The surface we are looking at belongs to the UPF0147 protein PF0239 from Pyrococcus furiosus. A short loop joins two helices, the second rich in arginine, and an acidic stretch from further along the chain lies beside them.

Here is the target: MIVEVVVMTNIEERINQIIQVLREQVVQDTAVPRNIRRAAEQAIEALQNKEKEPAVRAADAIAILEEISEDPNMPLHTRTIIWEVLGALEQIK

And here is our starting antibody Fv: VH: EVQLVQSGAEVKKPGESLKISCKGSGYSFTDYLIGWVRQMPGKGLEWMGIIAPLNSKTRYSPSFQGQVTISADKSITTAYLQWSSLKASDTAMYYCAREDKLGNYDYWGQGTLVTVSS VL: DIVMTQTPLSSPVTLGQPASISCRSSQSLLDSNGYNLLSWLQQRPGQPPRLLIYDATNRASGVPDRFSGSGAGTDFTLKISRVEAEDVGVYYCMQLFDGSDTFGGGTKVEIK

Antibody residues carry HC or LC, for heavy or light chain, and are numbered sequentially along each; unlabelled residues are the target's. The structures are computed, and every change in binding is judged by prediction, with nothing measured at the bench.

At the outset, HC CDR2 covers Q28, D29 and T30, while acidic side chains from both chains meet R34, R37 and R38. Each trial starts from the best design so far, the parent sequence.

## Trial 1: HC G103Q

We begin in CDR3, replacing HC G103, whose backbone hydrogen-bonds to R34, with glutamine. The prediction comes out level. The new side chain lies against R34, R37 and R38 and bonds to the R38 backbone, but HC I50 and HC L102 lose packing, which may cancel the gain.

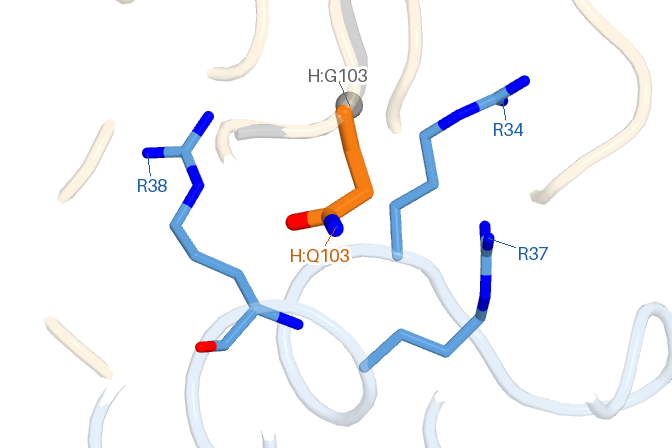
HC G103Q beside R34, R37 and R38, with the old side chain gray, the new one orange and target residues blue. Here and below, any dashes link polar atoms that lie close in one sampled model; the discussion ignores those that don't recur across predictions.

## Trial 2: HC R59H, HC L102Q, LC L96H

The old side chains rest against T30, R38 and R34, respectively. Replacing them leaves predicted binding about the same. HC H59 still meets T30, and HC Q102 keeps only the backbone bond to R38. LC H96 gains a hydrogen bond to R34 as HC Y105 loses its own, apparently an even trade.

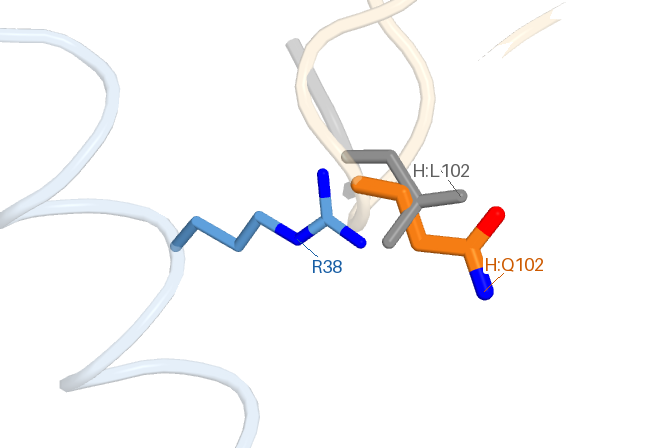
HC L102Q next to R38.

## Trial 3: HC R59T

Now HC R59, which leans on T30, becomes threonine. This comes out ahead in the prediction and becomes the parent sequence. The threonine hydrogen-bonds to both the backbone and side chain of T30, and HC L33 closes in, though HC T58 loses its bond. A short hydroxyl-bearing residue seems well matched to this loop.

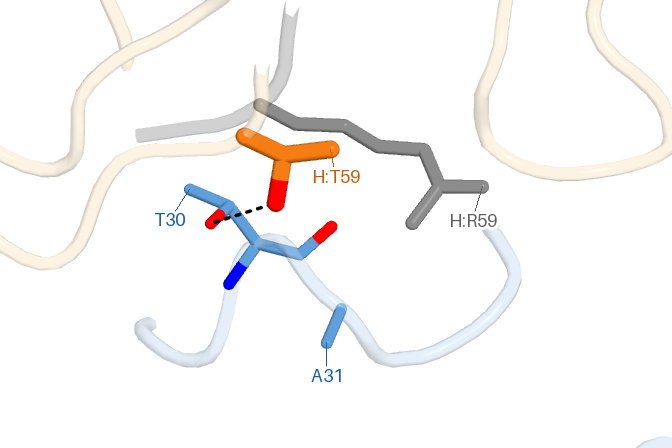
HC R59T with T30 and A31.

## Trial 4: HC L33D, HC K57T, LC D101E

HC L33 touches T30, HC K57 forms a salt bridge with D29, and LC D101 forms one with R34. The variant falls far behind in the prediction. It cannot be placed reliably on the target, so we have no new contacts to read. Removing a positive charge and adding a negative one near D29 could be costly, but no single replacement can be blamed.

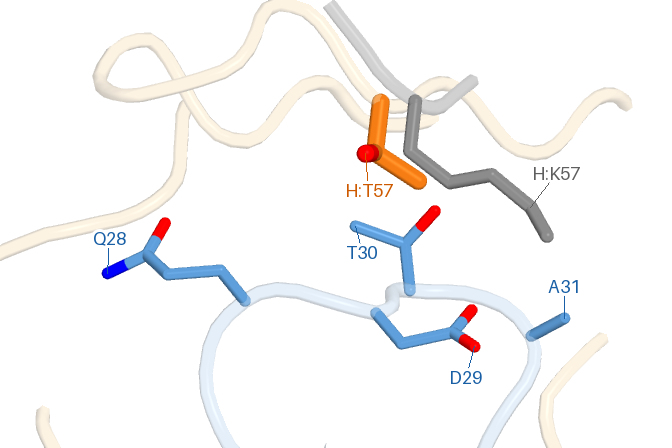
HC K57T with Q28, D29, T30 and A31.

## Trial 5: HC T58I

HC T58 only grazes T30, and here it becomes isoleucine. The predicted result is a tie. Isoleucine stays just as peripheral, suggesting that this side chain matters little.

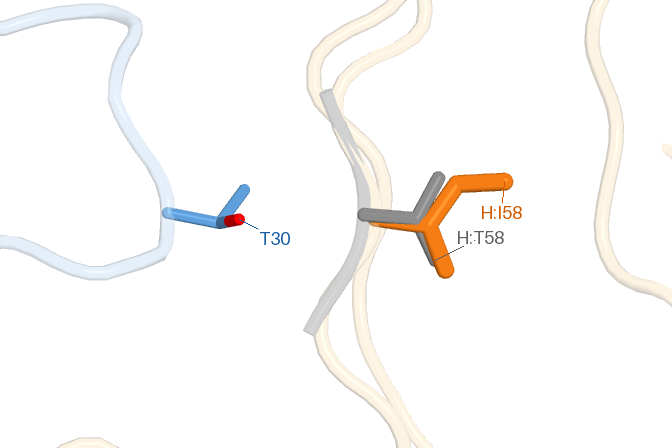
HC T58I near T30.

## Trial 6: LC Y35E

In the light chain's CDR1, glutamate replaces a tyrosine that brushes R38. The prediction hardly moves. You might expect a salt bridge, but the glutamate remains at the fringe of R38; being near an opposite charge does not guarantee pairing.

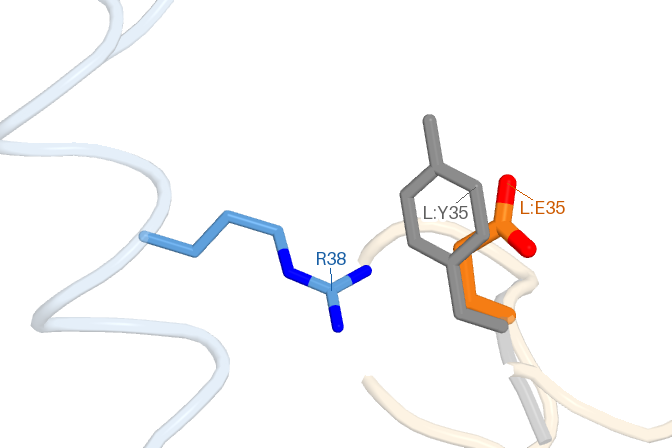
LC Y35E near R38.

## Trial 7: HC L33Q, LC N33T, LC G99L

HC L33 sits against T30, LC N33 skims N35, E67 and I68, and LC G99 scarcely reaches R34. Together the replacements come out slightly ahead in the prediction, and we carry them forward. HC Q33 bonds to the V27 backbone, LC T33 meets E67, and LC L99 covers A31, V32 and P33. Burying that nonpolar patch plausibly helps, though this trial cannot apportion credit.

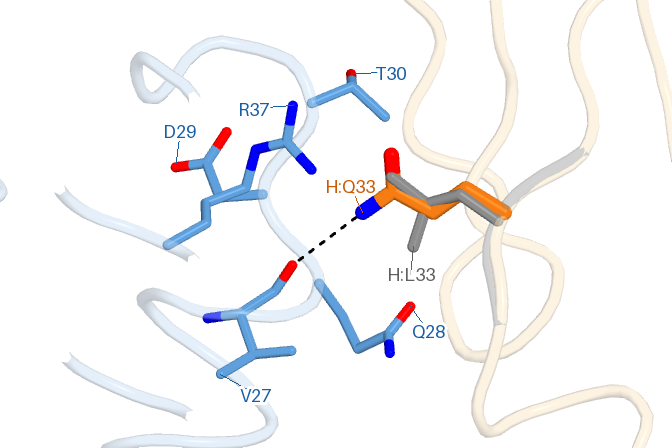
HC L33Q among V27, Q28, D29, T30 and R37.

## Trial 8: HC D31T

HC D31 now pairs with R23 and bonds to Q28 through its backbone. With threonine there, predicted binding holds steady. The backbone bond survives and the salt bridge goes, so that bridge may be dispensable, or offset by a new bond from HC Q33 to R37.

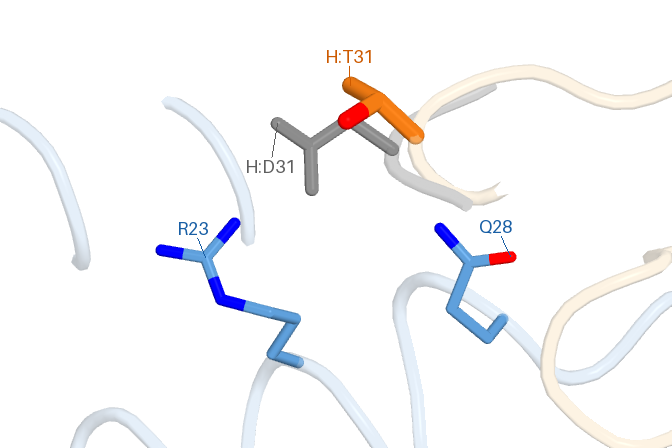
HC D31T with R23 and Q28.

## Trial 9: HC I50A, HC L54D, LC L99N

These hydrophobic residues cover T30, Q28 and the A31 to P33 patch, respectively. The prediction puts the variant behind. HC A50 and HC D54 hardly reach their partners, and LC N99 holds only A31, adding a bond to its backbone. Lost nonpolar contact is a likely cause, though we cannot say where it hurts most.

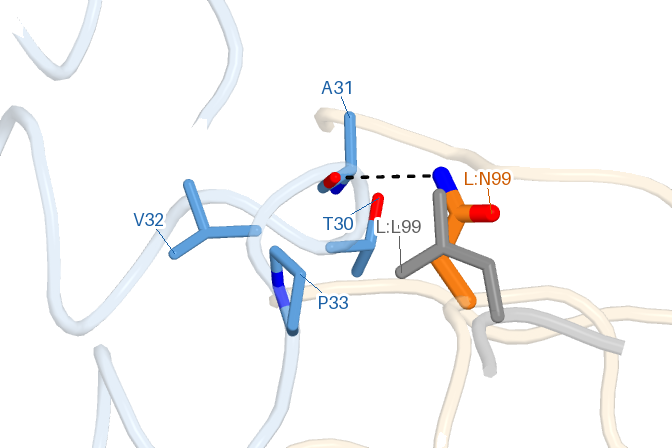
LC L99N beside T30, A31, V32 and P33.

## Trial 10: LC D55W

Tryptophan replaces the CDR2 aspartate that pairs with R38. The design comes out even in the prediction. The ring lies against R38, while HC L102 loses its hold there. Arginine can partner an aromatic ring as well as an acid, which may explain the tolerance.

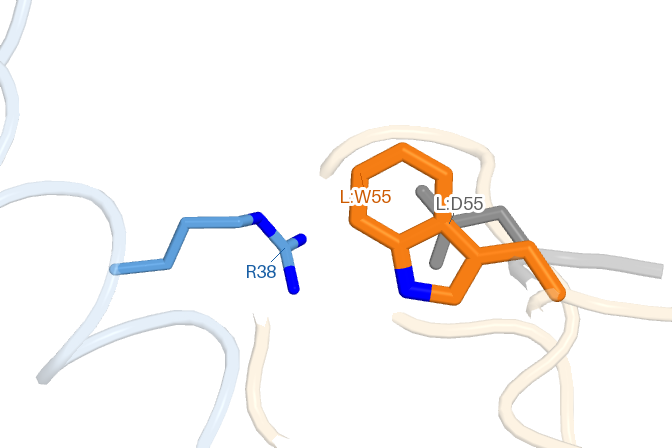
LC D55W next to R38.

## Trial 11: HC Q33L, HC T59R, LC T33N

We restore the starting residues at positions now touching the V27 backbone, T30 and E67. The prediction is essentially unchanged, and the parent sequence stays. HC L33 makes only faint contact, HC R59 loses the threonine's hydrogen bonds, and LC N33 bonds to E67. Notice that only LC G99L now separates this variant from the start, which suggests that the leucine is useful by itself.

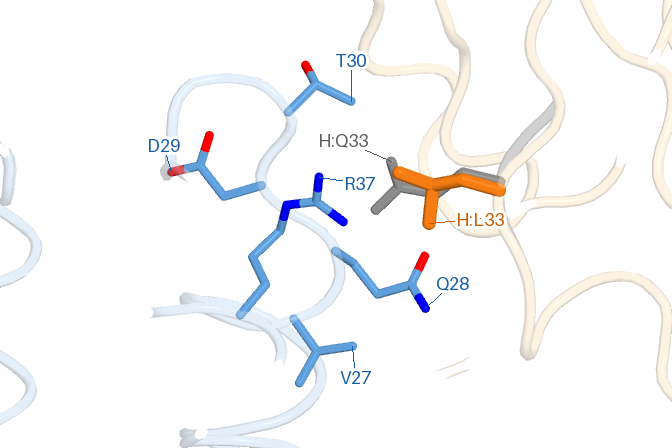
HC Q33L among V27, Q28, D29, T30 and R37.

## Trial 12: HC Q33M, LC T33N, LC D98S

HC Q33 bonds to the V27 backbone, LC T33 touches E67, and LC D98 just brushes R34. This set edges slightly ahead in the prediction and becomes the parent sequence. Methionine nestles among Q28, D29, T30 and R37, LC N33 bonds to N35, and LC S98 stays marginal. The flexible methionine may fill this space better, but its effect is not isolated.

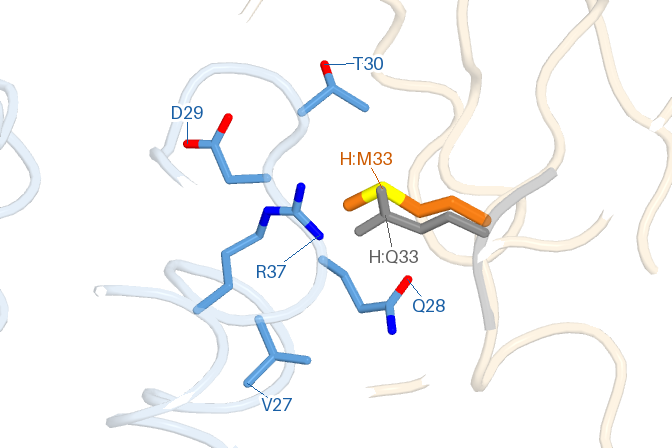
HC Q33M among V27, Q28, D29, T30 and R37.

## Trial 13: HC K57H, HC N104D, LC L96Q

HC K57 pairs with D29, HC N104 grazes R38, and LC L96 lies along R34. The variant comes out slightly behind in the prediction. Histidine, shorter and mostly neutral, loses the salt bridge; HC D104 remains peripheral; LC Q96 drops a backbone bond to R34. Either loss could contribute.

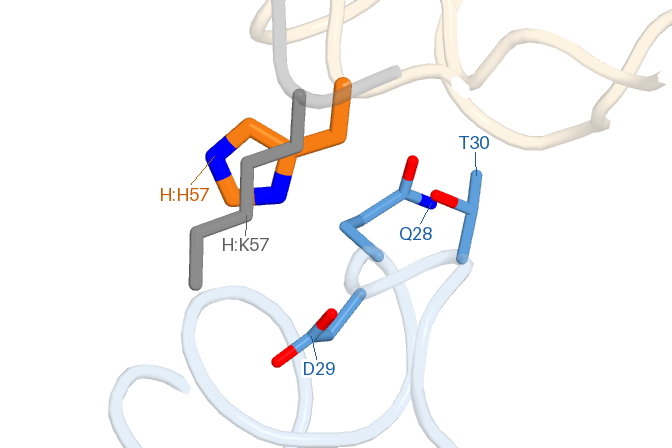
HC K57H with Q28, D29 and T30.

## Trial 14: HC D31E, HC K57R, LC S98N

HC D31 and HC K57 pair with R23 and D29, while LC S98 skims R34. Here the prediction is a draw. Arginine preserves the D29 bridge, HC E31 loses the R23 bridge, and LC N98 stays at the edge. Either long, positive side chain seems to serve opposite D29.

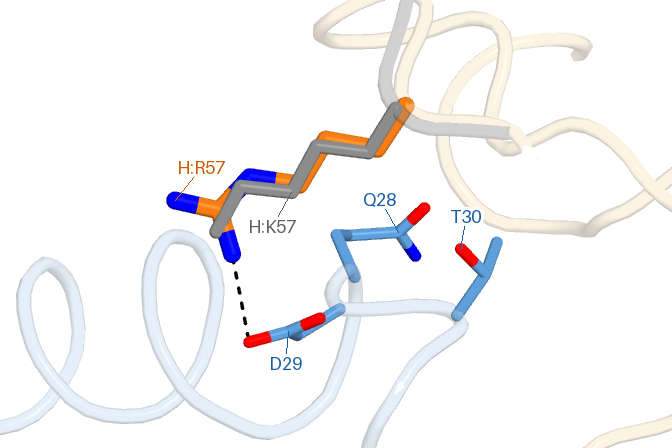
HC K57R with Q28, D29 and T30.

## Trial 15: HC G103E, LC D55W, LC F97L

HC G103 bonds to R34, LC D55 pairs with R38, and LC F97 scarcely meets N73. Predicted binding stays level. LC W55 only brushes R38 and LC L97 has no stable contact, but HC E103 and LC D31 now form salt bridges with R38, probably compensating for the missing aspartate.

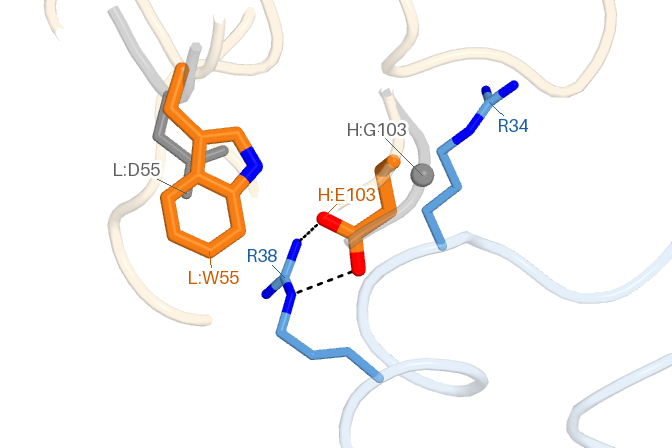
HC G103E and LC D55W with R34 and R38.

## Trial 16: HC T59K, HC E99V, LC L96Q

HC T59 hydrogen-bonds to T30, HC E99 bridges R34 and R37, and LC L96 rests on R34. The combination lands slightly behind in the prediction. Lysine and valine give up those polar contacts, while LC Q96, HC L102 and HC N104 form new bonds to R34, perhaps softening the loss.

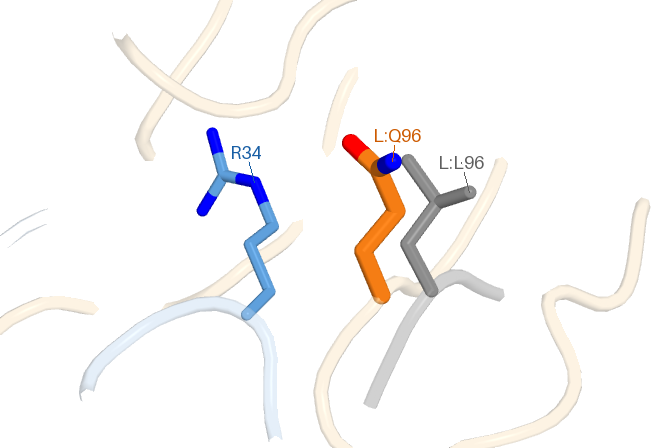
LC L96Q next to R34.

## What this target wants

The best design comes from trial 12 and finishes far ahead of the start in the prediction. It carries HC L33M, HC R59T, LC D98S and LC G99L.

Here is its sequence: VH: EVQLVQSGAEVKKPGESLKISCKGSGYSFTDYMIGWVRQMPGKGLEWMGIIAPLNSKTTYSPSFQGQVTISADKSITTAYLQWSSLKASDTAMYYCAREDKLGNYDYWGQGTLVTVSS VL: DIVMTQTPLSSPVTLGQPASISCRSSQSLLDSNGYNLLSWLQQRPGQPPRLLIYDATNRASGVPDRFSGSGAGTDFTLKISRVEAEDVGVYYCMQLFSLSDTFGGGTKVEIK

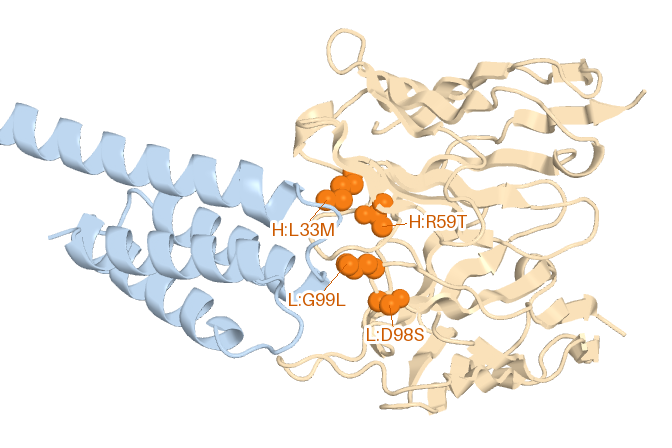
The final complex, with the target pale blue, the antibody pale orange and side chains that differ from the start as orange spheres.

The predictions favor a close fit around the target's loop. That means leucine at LC 99 over A31, V32 and P33, and threonine at HC 59 against T30, although arginine there keeps pace in one variant carrying that leucine. Methionine at HC 33, hydrophobic residues at HC 50 and HC 54, and lysine or arginine at HC 57 also appear favored, on the evidence of combined replacements.

Along the arginine-rich helix, the modelled interface rests on acids at HC 99 and LC 101, with leucine at LC 96 against R34. R38 is more accommodating, accepting an aromatic partner or an acid from another position.

The predictions discourage combinations that strip nonpolar cover from the loop or remove the charged partners of D29, R34 and R37. Above all, they disfavor aspartate at HC 33 together with threonine at HC 57 and glutamate at LC 101.